Replacements in a minibinder against a capsid cement protein

An isoleucine just behind the target's first residue stood out at this site, held on a loop among greasy side chains from two of the binder's helices. The target was a capsid cement protein from a bacterial source, possibly a single domain of it, and the binder was a three-helix minibinder of 83 residues. Nothing was measured at the bench: every structure and outcome was a computed prediction.

Target sequence: MITAPPQLQANGNIYPSRFVMVDPSDNAKCIQATANAKVIGVSQVGTNYPPITDSSITVAGYAAIDGQNVELHTLGQVCHVEAGDVFAAGDYLKSDGDGKAIKIATTGTTLQRYGAQALEAATAAGQKIRCYIMPGSERPAIA

Starting binder: SSDEEQDVQAMKVIMQMFFQVIQQGGMEVDQLEQASPMLWQMFQQMVREMPELPQEDLEELRRMFEELRRAVEERRRRRERNS

Predicted starting complex, target first:
Amino acid sequence: MITAPPQLQANGNIYPSRFVMVDPSDNAKCIQATANAKVIGVSQVGTNYPPITDSSITVAGYAAIDGQNVELHTLGQVCHVEAGDVFAAGDYLKSDGDGKAIKIATTGTTLQRYGAQALEAATAAGQKIRCYIMPGSERPAIA
Amino acid sequence: SSDEEQDVQAMKVIMQMFFQVIQQGGMEVDQLEQASPMLWQMFQQMVREMPELPQEDLEELRRMFEELRRAVEERRRRRERNS
């Protein structure tokens, strides 16, 4: 029987529509993904935070804060991910340093750990684009 | 090394989350049946890229995949009973 460990708690804050990884310092937790990390999914909007509507302070904008459970889109789901650079529909996408999606490298010697395939093009960083979550890896051809 | 340990842990979490999706009904059976072979391919690719994986981890991941496959089949049987 598959057991469900408590690996979905955030360590620090996680923005929406970002790649998420297991926390290297505590495998019971997760963090917004770092560059070329092995990702487990993409964060959802509005997880665990109601808006504060009657003050100058807003809580909106995080998928999770430190210690909160994180709701993730996972393998086989379609969702939005925030672009970290331009790319084309069909490109395989990995995490940049902030958990944003960038196209995997096609040259070099570094194993590319992608998390999704783009379903539409990004024409600028910051765009939220549809993707199909399919974690995997690819070693680029040697140039 | 630590990169290999992180990749193994990530695969376990992906399988656990997929199991939750199977149990909660977040995806239709046909979608689950399309995603299941992708999970197997991901596992096989990991094995090829990491020849030094501990046997204990390989056995655990293989058992998890078999449990996932049976869970997808149970979803198919449940749908057939409700049709």

That isoleucine, target I2, lay against binder F19, M64, E67 and L68. Binder helix 1 also crossed a nonpolar patch around target I40 and L75, while helix 2 ran along target Y132 to R139. Each design was made from and compared with the reference, meaning the best design up to that point, initially the starting binder.

Honestly, the E49->R design looked like a wash in the prediction. On helix 2, E49 had formed a salt bridge with target R139. The arginine instead leaned on target L111, near the like charge of target R113, and binder Q45 left target S137. The bridge seemed dispensable, and the reference stayed.

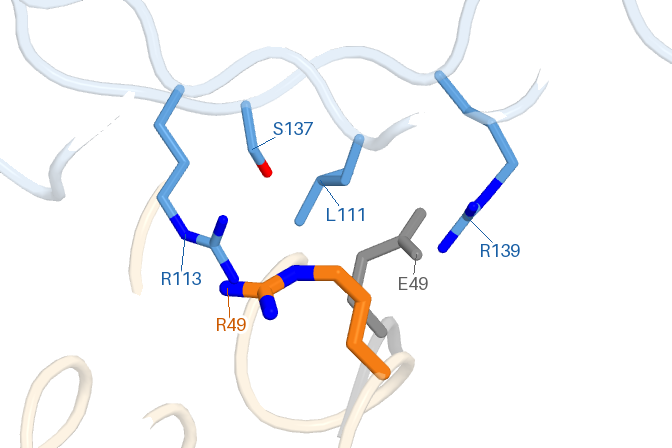
E49->R, with the old side chain in gray, the new one in orange, and target L111, R113, S137 and R139 in blue. Here and below, any dashes link polar atoms that lie close in one sampled model; only those that persist from model to model count as bonds in the text.

With F18->R, predicted affinity decreased. The phenylalanine on helix 1 had rested against target L75, which the arginine only grazed. Binder M42 reached L75 and binder Q45 gained a hydrogen bond to target Y114, but a charged group was probably a poor neighbor for the leucine. The replacement was dropped.

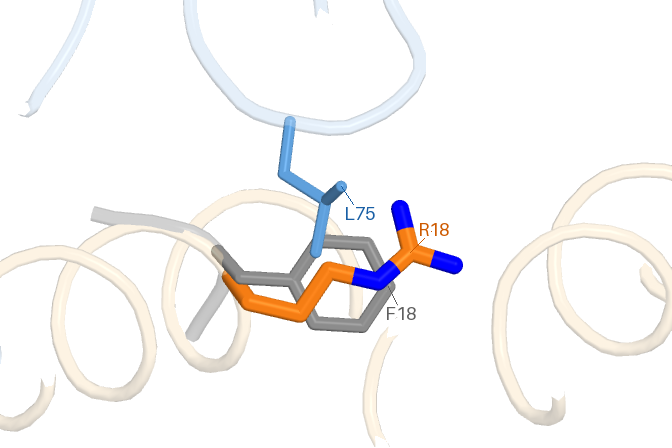
F18->R beside target L75.

When Q16->L and M27->I went in together, the reference remained by far the better predicted binder. L16 extended the glutamine's contact with target P5 to I2 and P6. In the binder's loop, however, I27 lost the methionine's hold on target G76 and Q77, and binder L68 came off target I2. The damage could not be assigned to either replacement alone, and neither was kept.

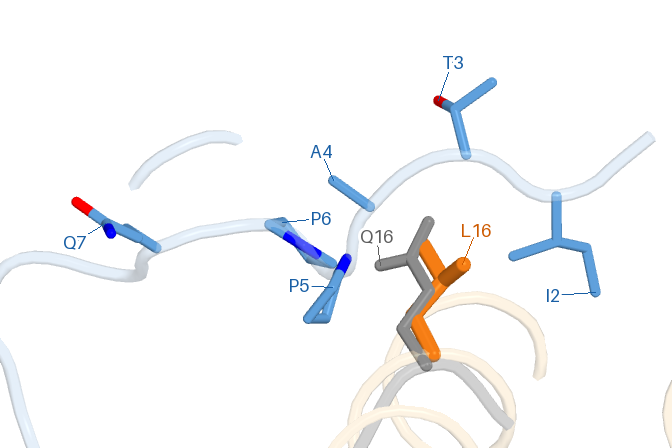
Q16->L along target I2 to Q7.

For E67->L, modelled binding was worse than that of the reference. On helix 3, E67 had lain against target M1 and I2 and hydrogen-bonded to their backbone, whereas leucine kept only nonpolar contact with I2. Losing those bonds may have mattered in this version of the binder, or leucine itself may have fitted poorly. E67 stayed.

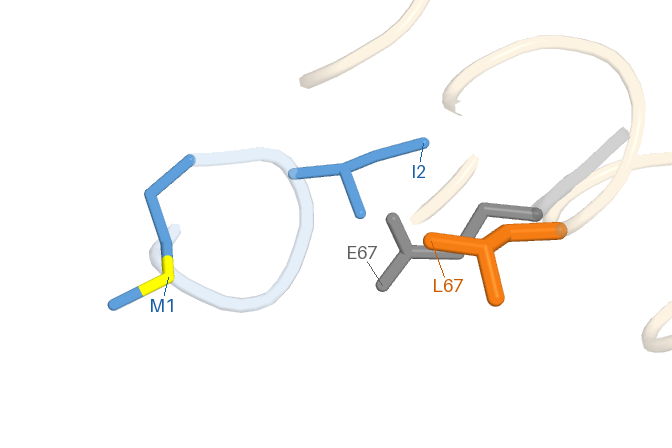
E67->L beside target M1 and I2.

The F18->W design showed poorer predicted binding. Tryptophan preserved the contact with target L75 and added a hydrogen bond to its backbone, yet binder I14 lost L75 and binder Q45 lost target S137. The larger ring may have unsettled its neighbors more than the new bond could repay. F18 was retained.

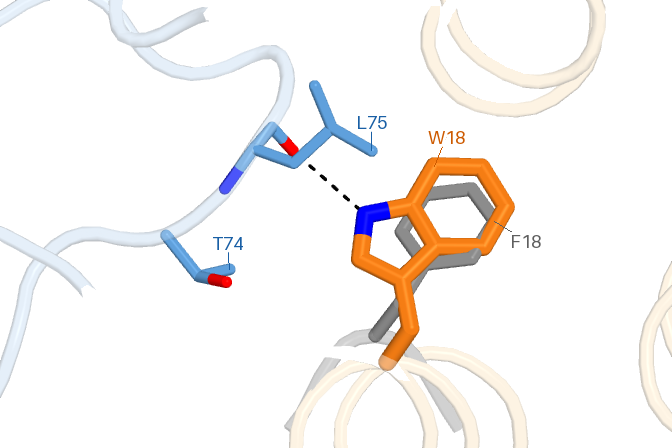
F18->W with target T74 and L75.

According to the model, M17->K decreased binding. The methionine on helix 1 had reached target I40, L72 and T74, but lysine met only T74. Binder D7 also lost its salt bridge to target R113, although binder Q9 gained a hydrogen bond to the backbone of target N27. The nonpolar patch probably could not accommodate a charged tip, and the design was set aside.

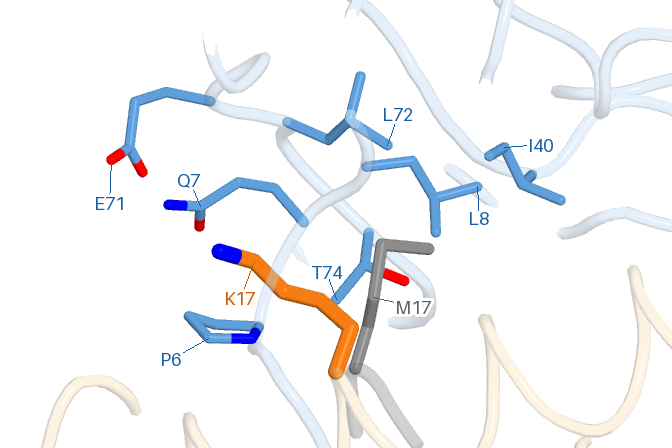
M17->K among target residues including I40, L72 and T74.

The V13->I design looked no better or worse in the prediction. Valine had touched target V22 and I40 from helix 1. The larger isoleucine kept I40 and exchanged V22 for target P6 and L8. One set of nonpolar contacts apparently served as well as the other, so the reference was unchanged.

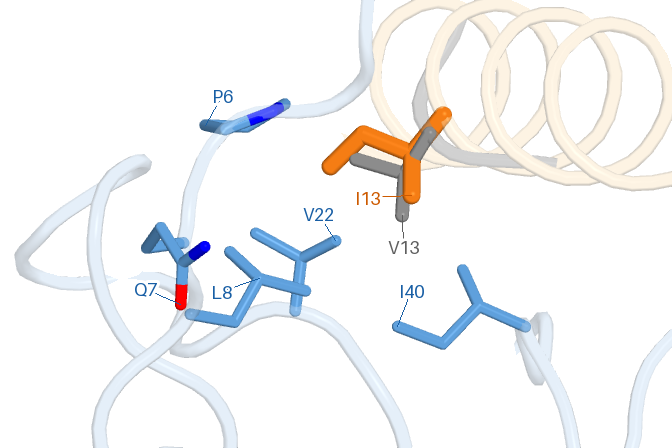
V13->I with target P6, Q7, L8, V22 and I40.

After M64->K, expected affinity fell sharply. The methionine on helix 3 had helped enclose target I2, whereas lysine merely brushed target T3. Binder E67 lost its hydrogen bond to target M1, and binder Q9 and F18 lost target V22 and L75, respectively. A charge in this greasy cradle seemed to disturb distant contacts too. M64 stayed.

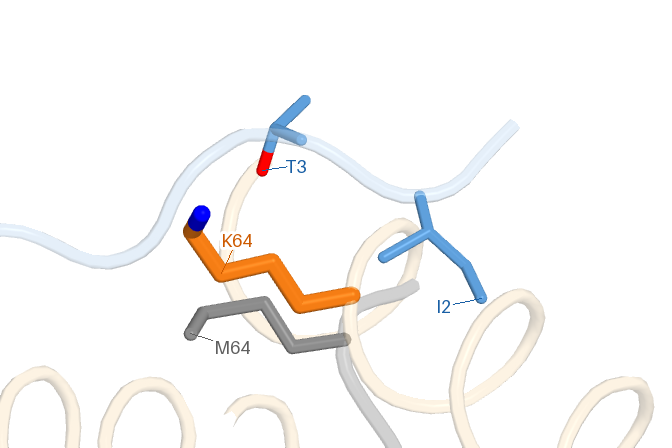
M64->K beside target I2 and T3.

With Q20->N in place, the reference was about matched as a predicted binder. The glutamine had no consistent partner on the target, while the shorter asparagine settled against target P5. That added contact brought no evident benefit and was not carried forward.

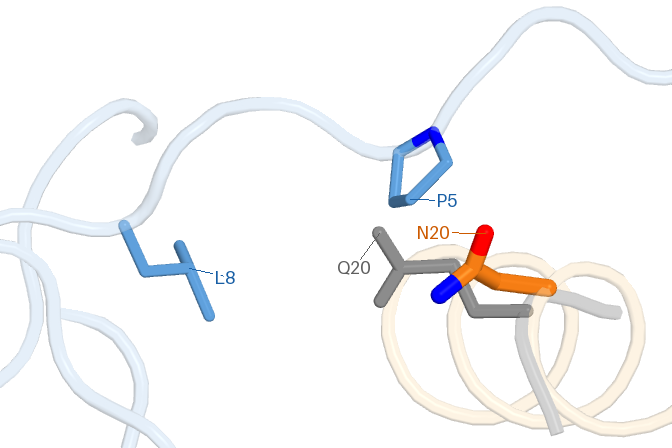
Q20->N near target P5 and L8.

For Q6->W with E67->A, computed binding was far worse than that of the reference. Q6 had rested on target P24, but tryptophan only skimmed target K38. Alanine kept contact with target I2 without the glutamate's backbone hydrogen bonds. The bridge from binder D7 to target R113 and the contact of binder F18 with target L75 also went, suggesting a shifted binder. Either replacement could have contributed, and both were dropped.

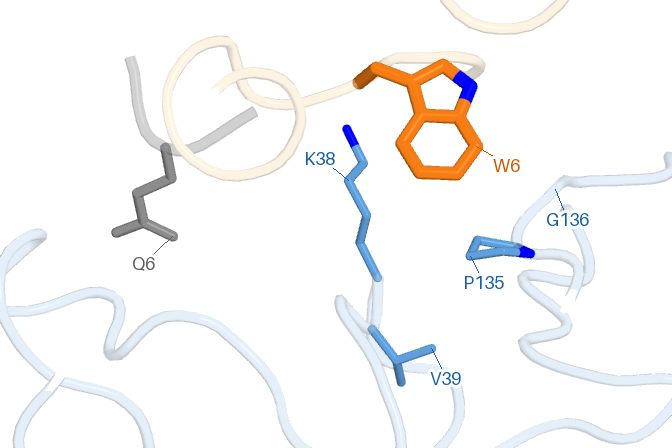
Q6->W with target K38, V39, P135 and G136, the old binder overlaid on the new pose.

The design combining Q16->D and M64->L showed weaker predicted binding. Aspartate hardly reached target A4 and P5, where glutamine had sat against P5. Leucine found no lasting contact in place of methionine's with target I2, and binder F19 lost I2 as well. Methionine's reach may have mattered along with its greasiness, though the pairing left that uncertain. The reference stood.

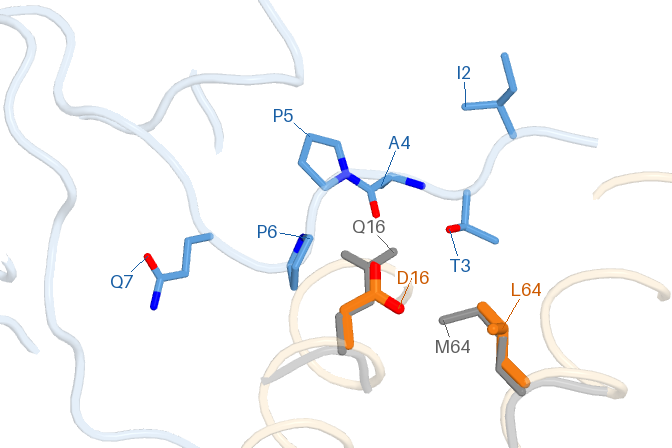
Q16->D and M64->L along target I2 to Q7.

In the model, M17->E greatly decreased binding and was discarded. Like lysine, glutamate kept target T74 and gave up target I40 and L72. Since both charges fared badly, the likeliest reading was that this position needed a nonpolar side chain. The contacts did not explain why glutamate cost more.

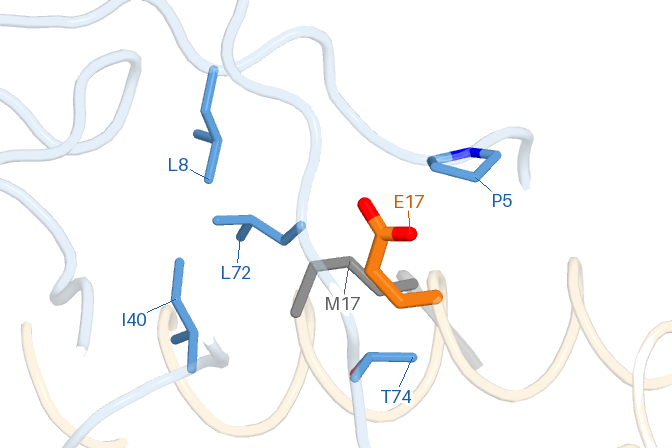
M17->E with target P5, L8, I40, L72 and T74.

The Q6->T design looked, frankly, like a predicted tie. Threonine traded the contact with target P24 for one with V22 and a hydrogen bond to N27. Binder D7 and E49 lost their salt bridges, and target L75 lost binder F18 but gained binder M38. Gains and losses may have cancelled, and the reference was kept.

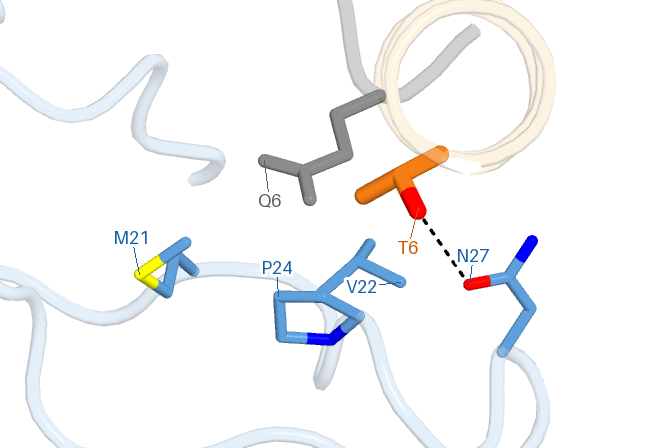
Q6->T with target M21, V22, P24 and N27.

With V13->T, predicted affinity stayed put. Threonine, branched like valine and similar in size, met the same target residues, V22 and I40. Preserving the shape seemed enough to make a hydroxyl tolerable, but the replacement was not adopted.

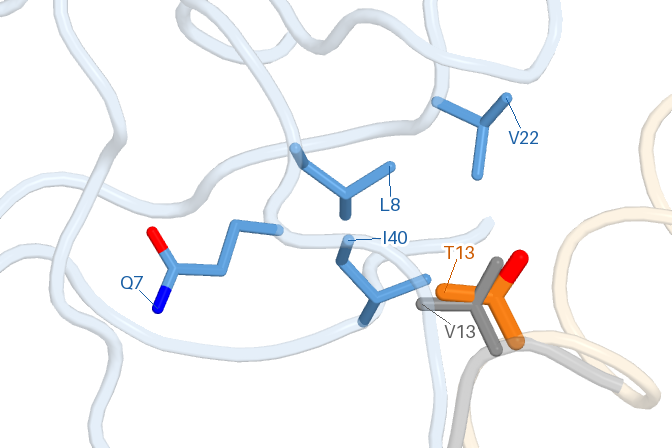
V13->T with target Q7, L8, V22 and I40.

Once V13->H and F18->V were introduced, the reference was much the better predicted binder. The new design could not be placed reliably on the target, so the fate of the old contacts with target V22, I40 and L75 was unknown. Histidine may have crowded its site, or valine may have fallen short of L75, but both ideas were guesses. Neither replacement was kept.

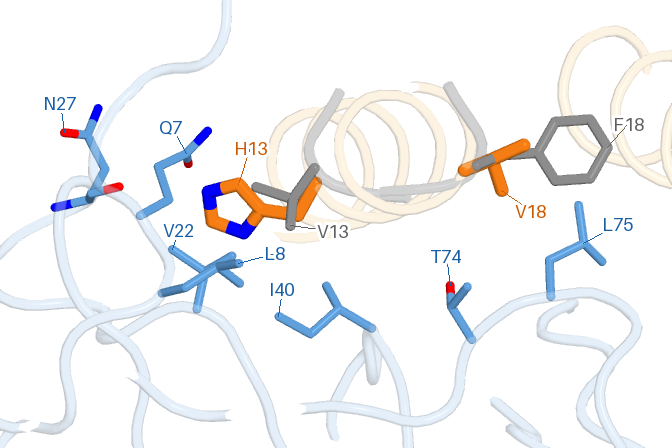
V13->H and F18->V overlaid on the earlier design's pose, with target residues including V22, I40 and L75.

For Q6->N with L68->I, modelled binding was better than that of the reference. Asparagine hydrogen-bonded to the backbone of target V22 where glutamine had leaned on P24, and I68 met target I2 as leucine had. Binder Q45 lost target S137, and binder E49 lost its bridge to target R139. The shorter amide may have suited the backbone's position, or isoleucine may have fitted more snugly; neither was tested alone. This design became the reference.

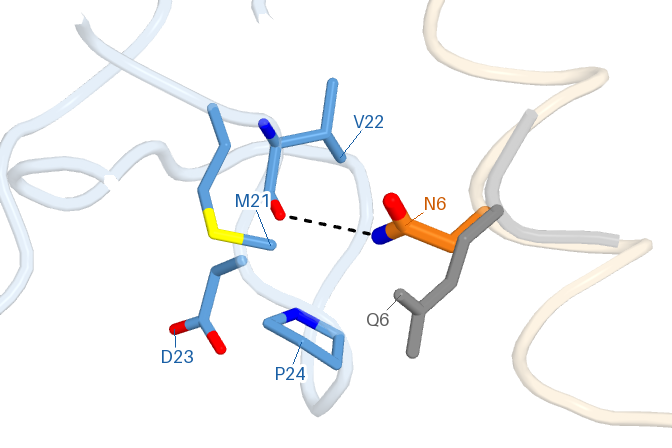
Q6->N with target M21, V22, D23 and P24.

The M42->E design showed better predicted binding. The methionine on helix 2 had touched target P135. Glutamate instead formed a salt bridge with target K38, lay along target G136 and S137, and hydrogen-bonded to both the backbone and side chain of S137. Binder Q45 and E49 also regained contact with target S137 and R139, respectively. The carboxylate probably satisfied polar groups that methionine could not, and this design became the reference in turn.

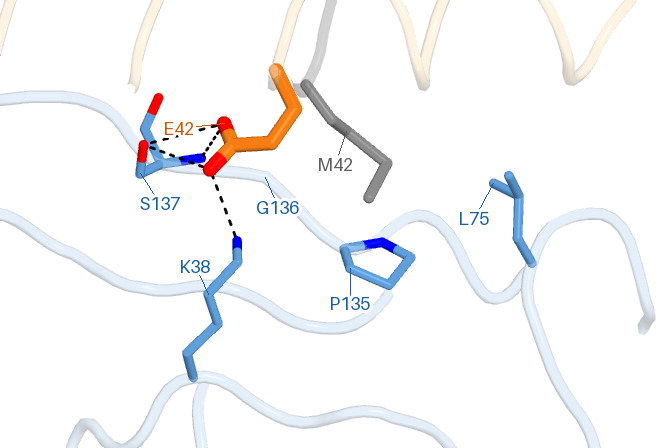
M42->E with target K38, L75, P135, G136 and S137.

According to the model, Q45->T with E67->A left binding about the same. Threonine kept the contact with target S137. Alanine stayed against target I2 but lost the backbone hydrogen bonds to M1 and I2, while binder Q16 picked up I2. Those bonds therefore seemed inessential in this setting, although compensation by T45 could not be excluded. The pair was not carried forward.

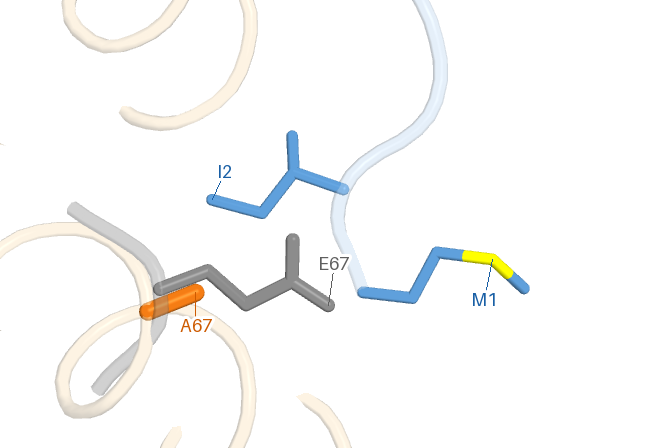
E67->A beside target M1 and I2.

The best design overall carried Q6->N, M42->E and L68->I. It was predicted to bind far better than the starting binder, and its interface was modelled with confidence.

Final binder: SSDEENDVQAMKVIMQMFFQVIQQGGMEVDQLEQASPMLWQEFQQMVREMPELPQEDLEELRRMFEEIRRAVEERRRRRERNS

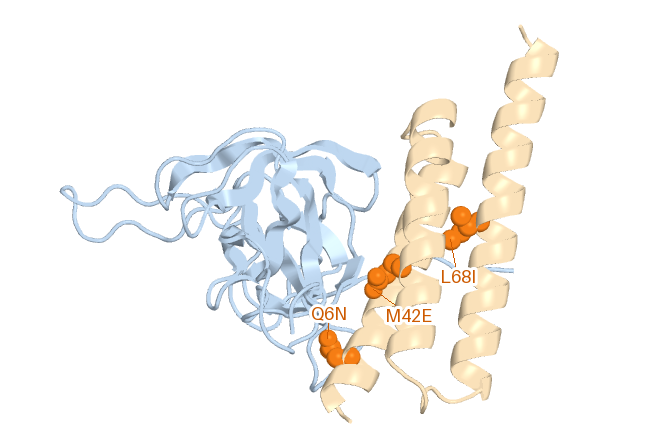
The final complex, with the target in pale blue, the binder in pale orange, and the side chains from Q6->N, M42->E and L68->I as orange spheres.

The predictions favored a binder with two nonpolar anchors and well-placed polar groups around them. On helix 1, they preferred M17 against target I40 and L72, and F18 against target L75. Charge at either position hurt, as did tryptophan at 18, while position 13 accepted valine, isoleucine or threonine. Around target I2, they favored a greasy cradle of binder F19, M64 and I68, and designs that replaced M64 fared worse. Glutamate was the safe choice at 67, though alanine was tolerated alongside T45 in the improved binder.

The clearest single gain came from glutamate at binder position 42, facing target K38 and S137. Asparagine at 6, bonding to the backbone of target V22, was favored together with I68. Binder positions 20 and 49 tolerated the replacements tried. Above all, the predictions argued against putting charge into the nonpolar anchors, or bulk where it displaced a neighbor.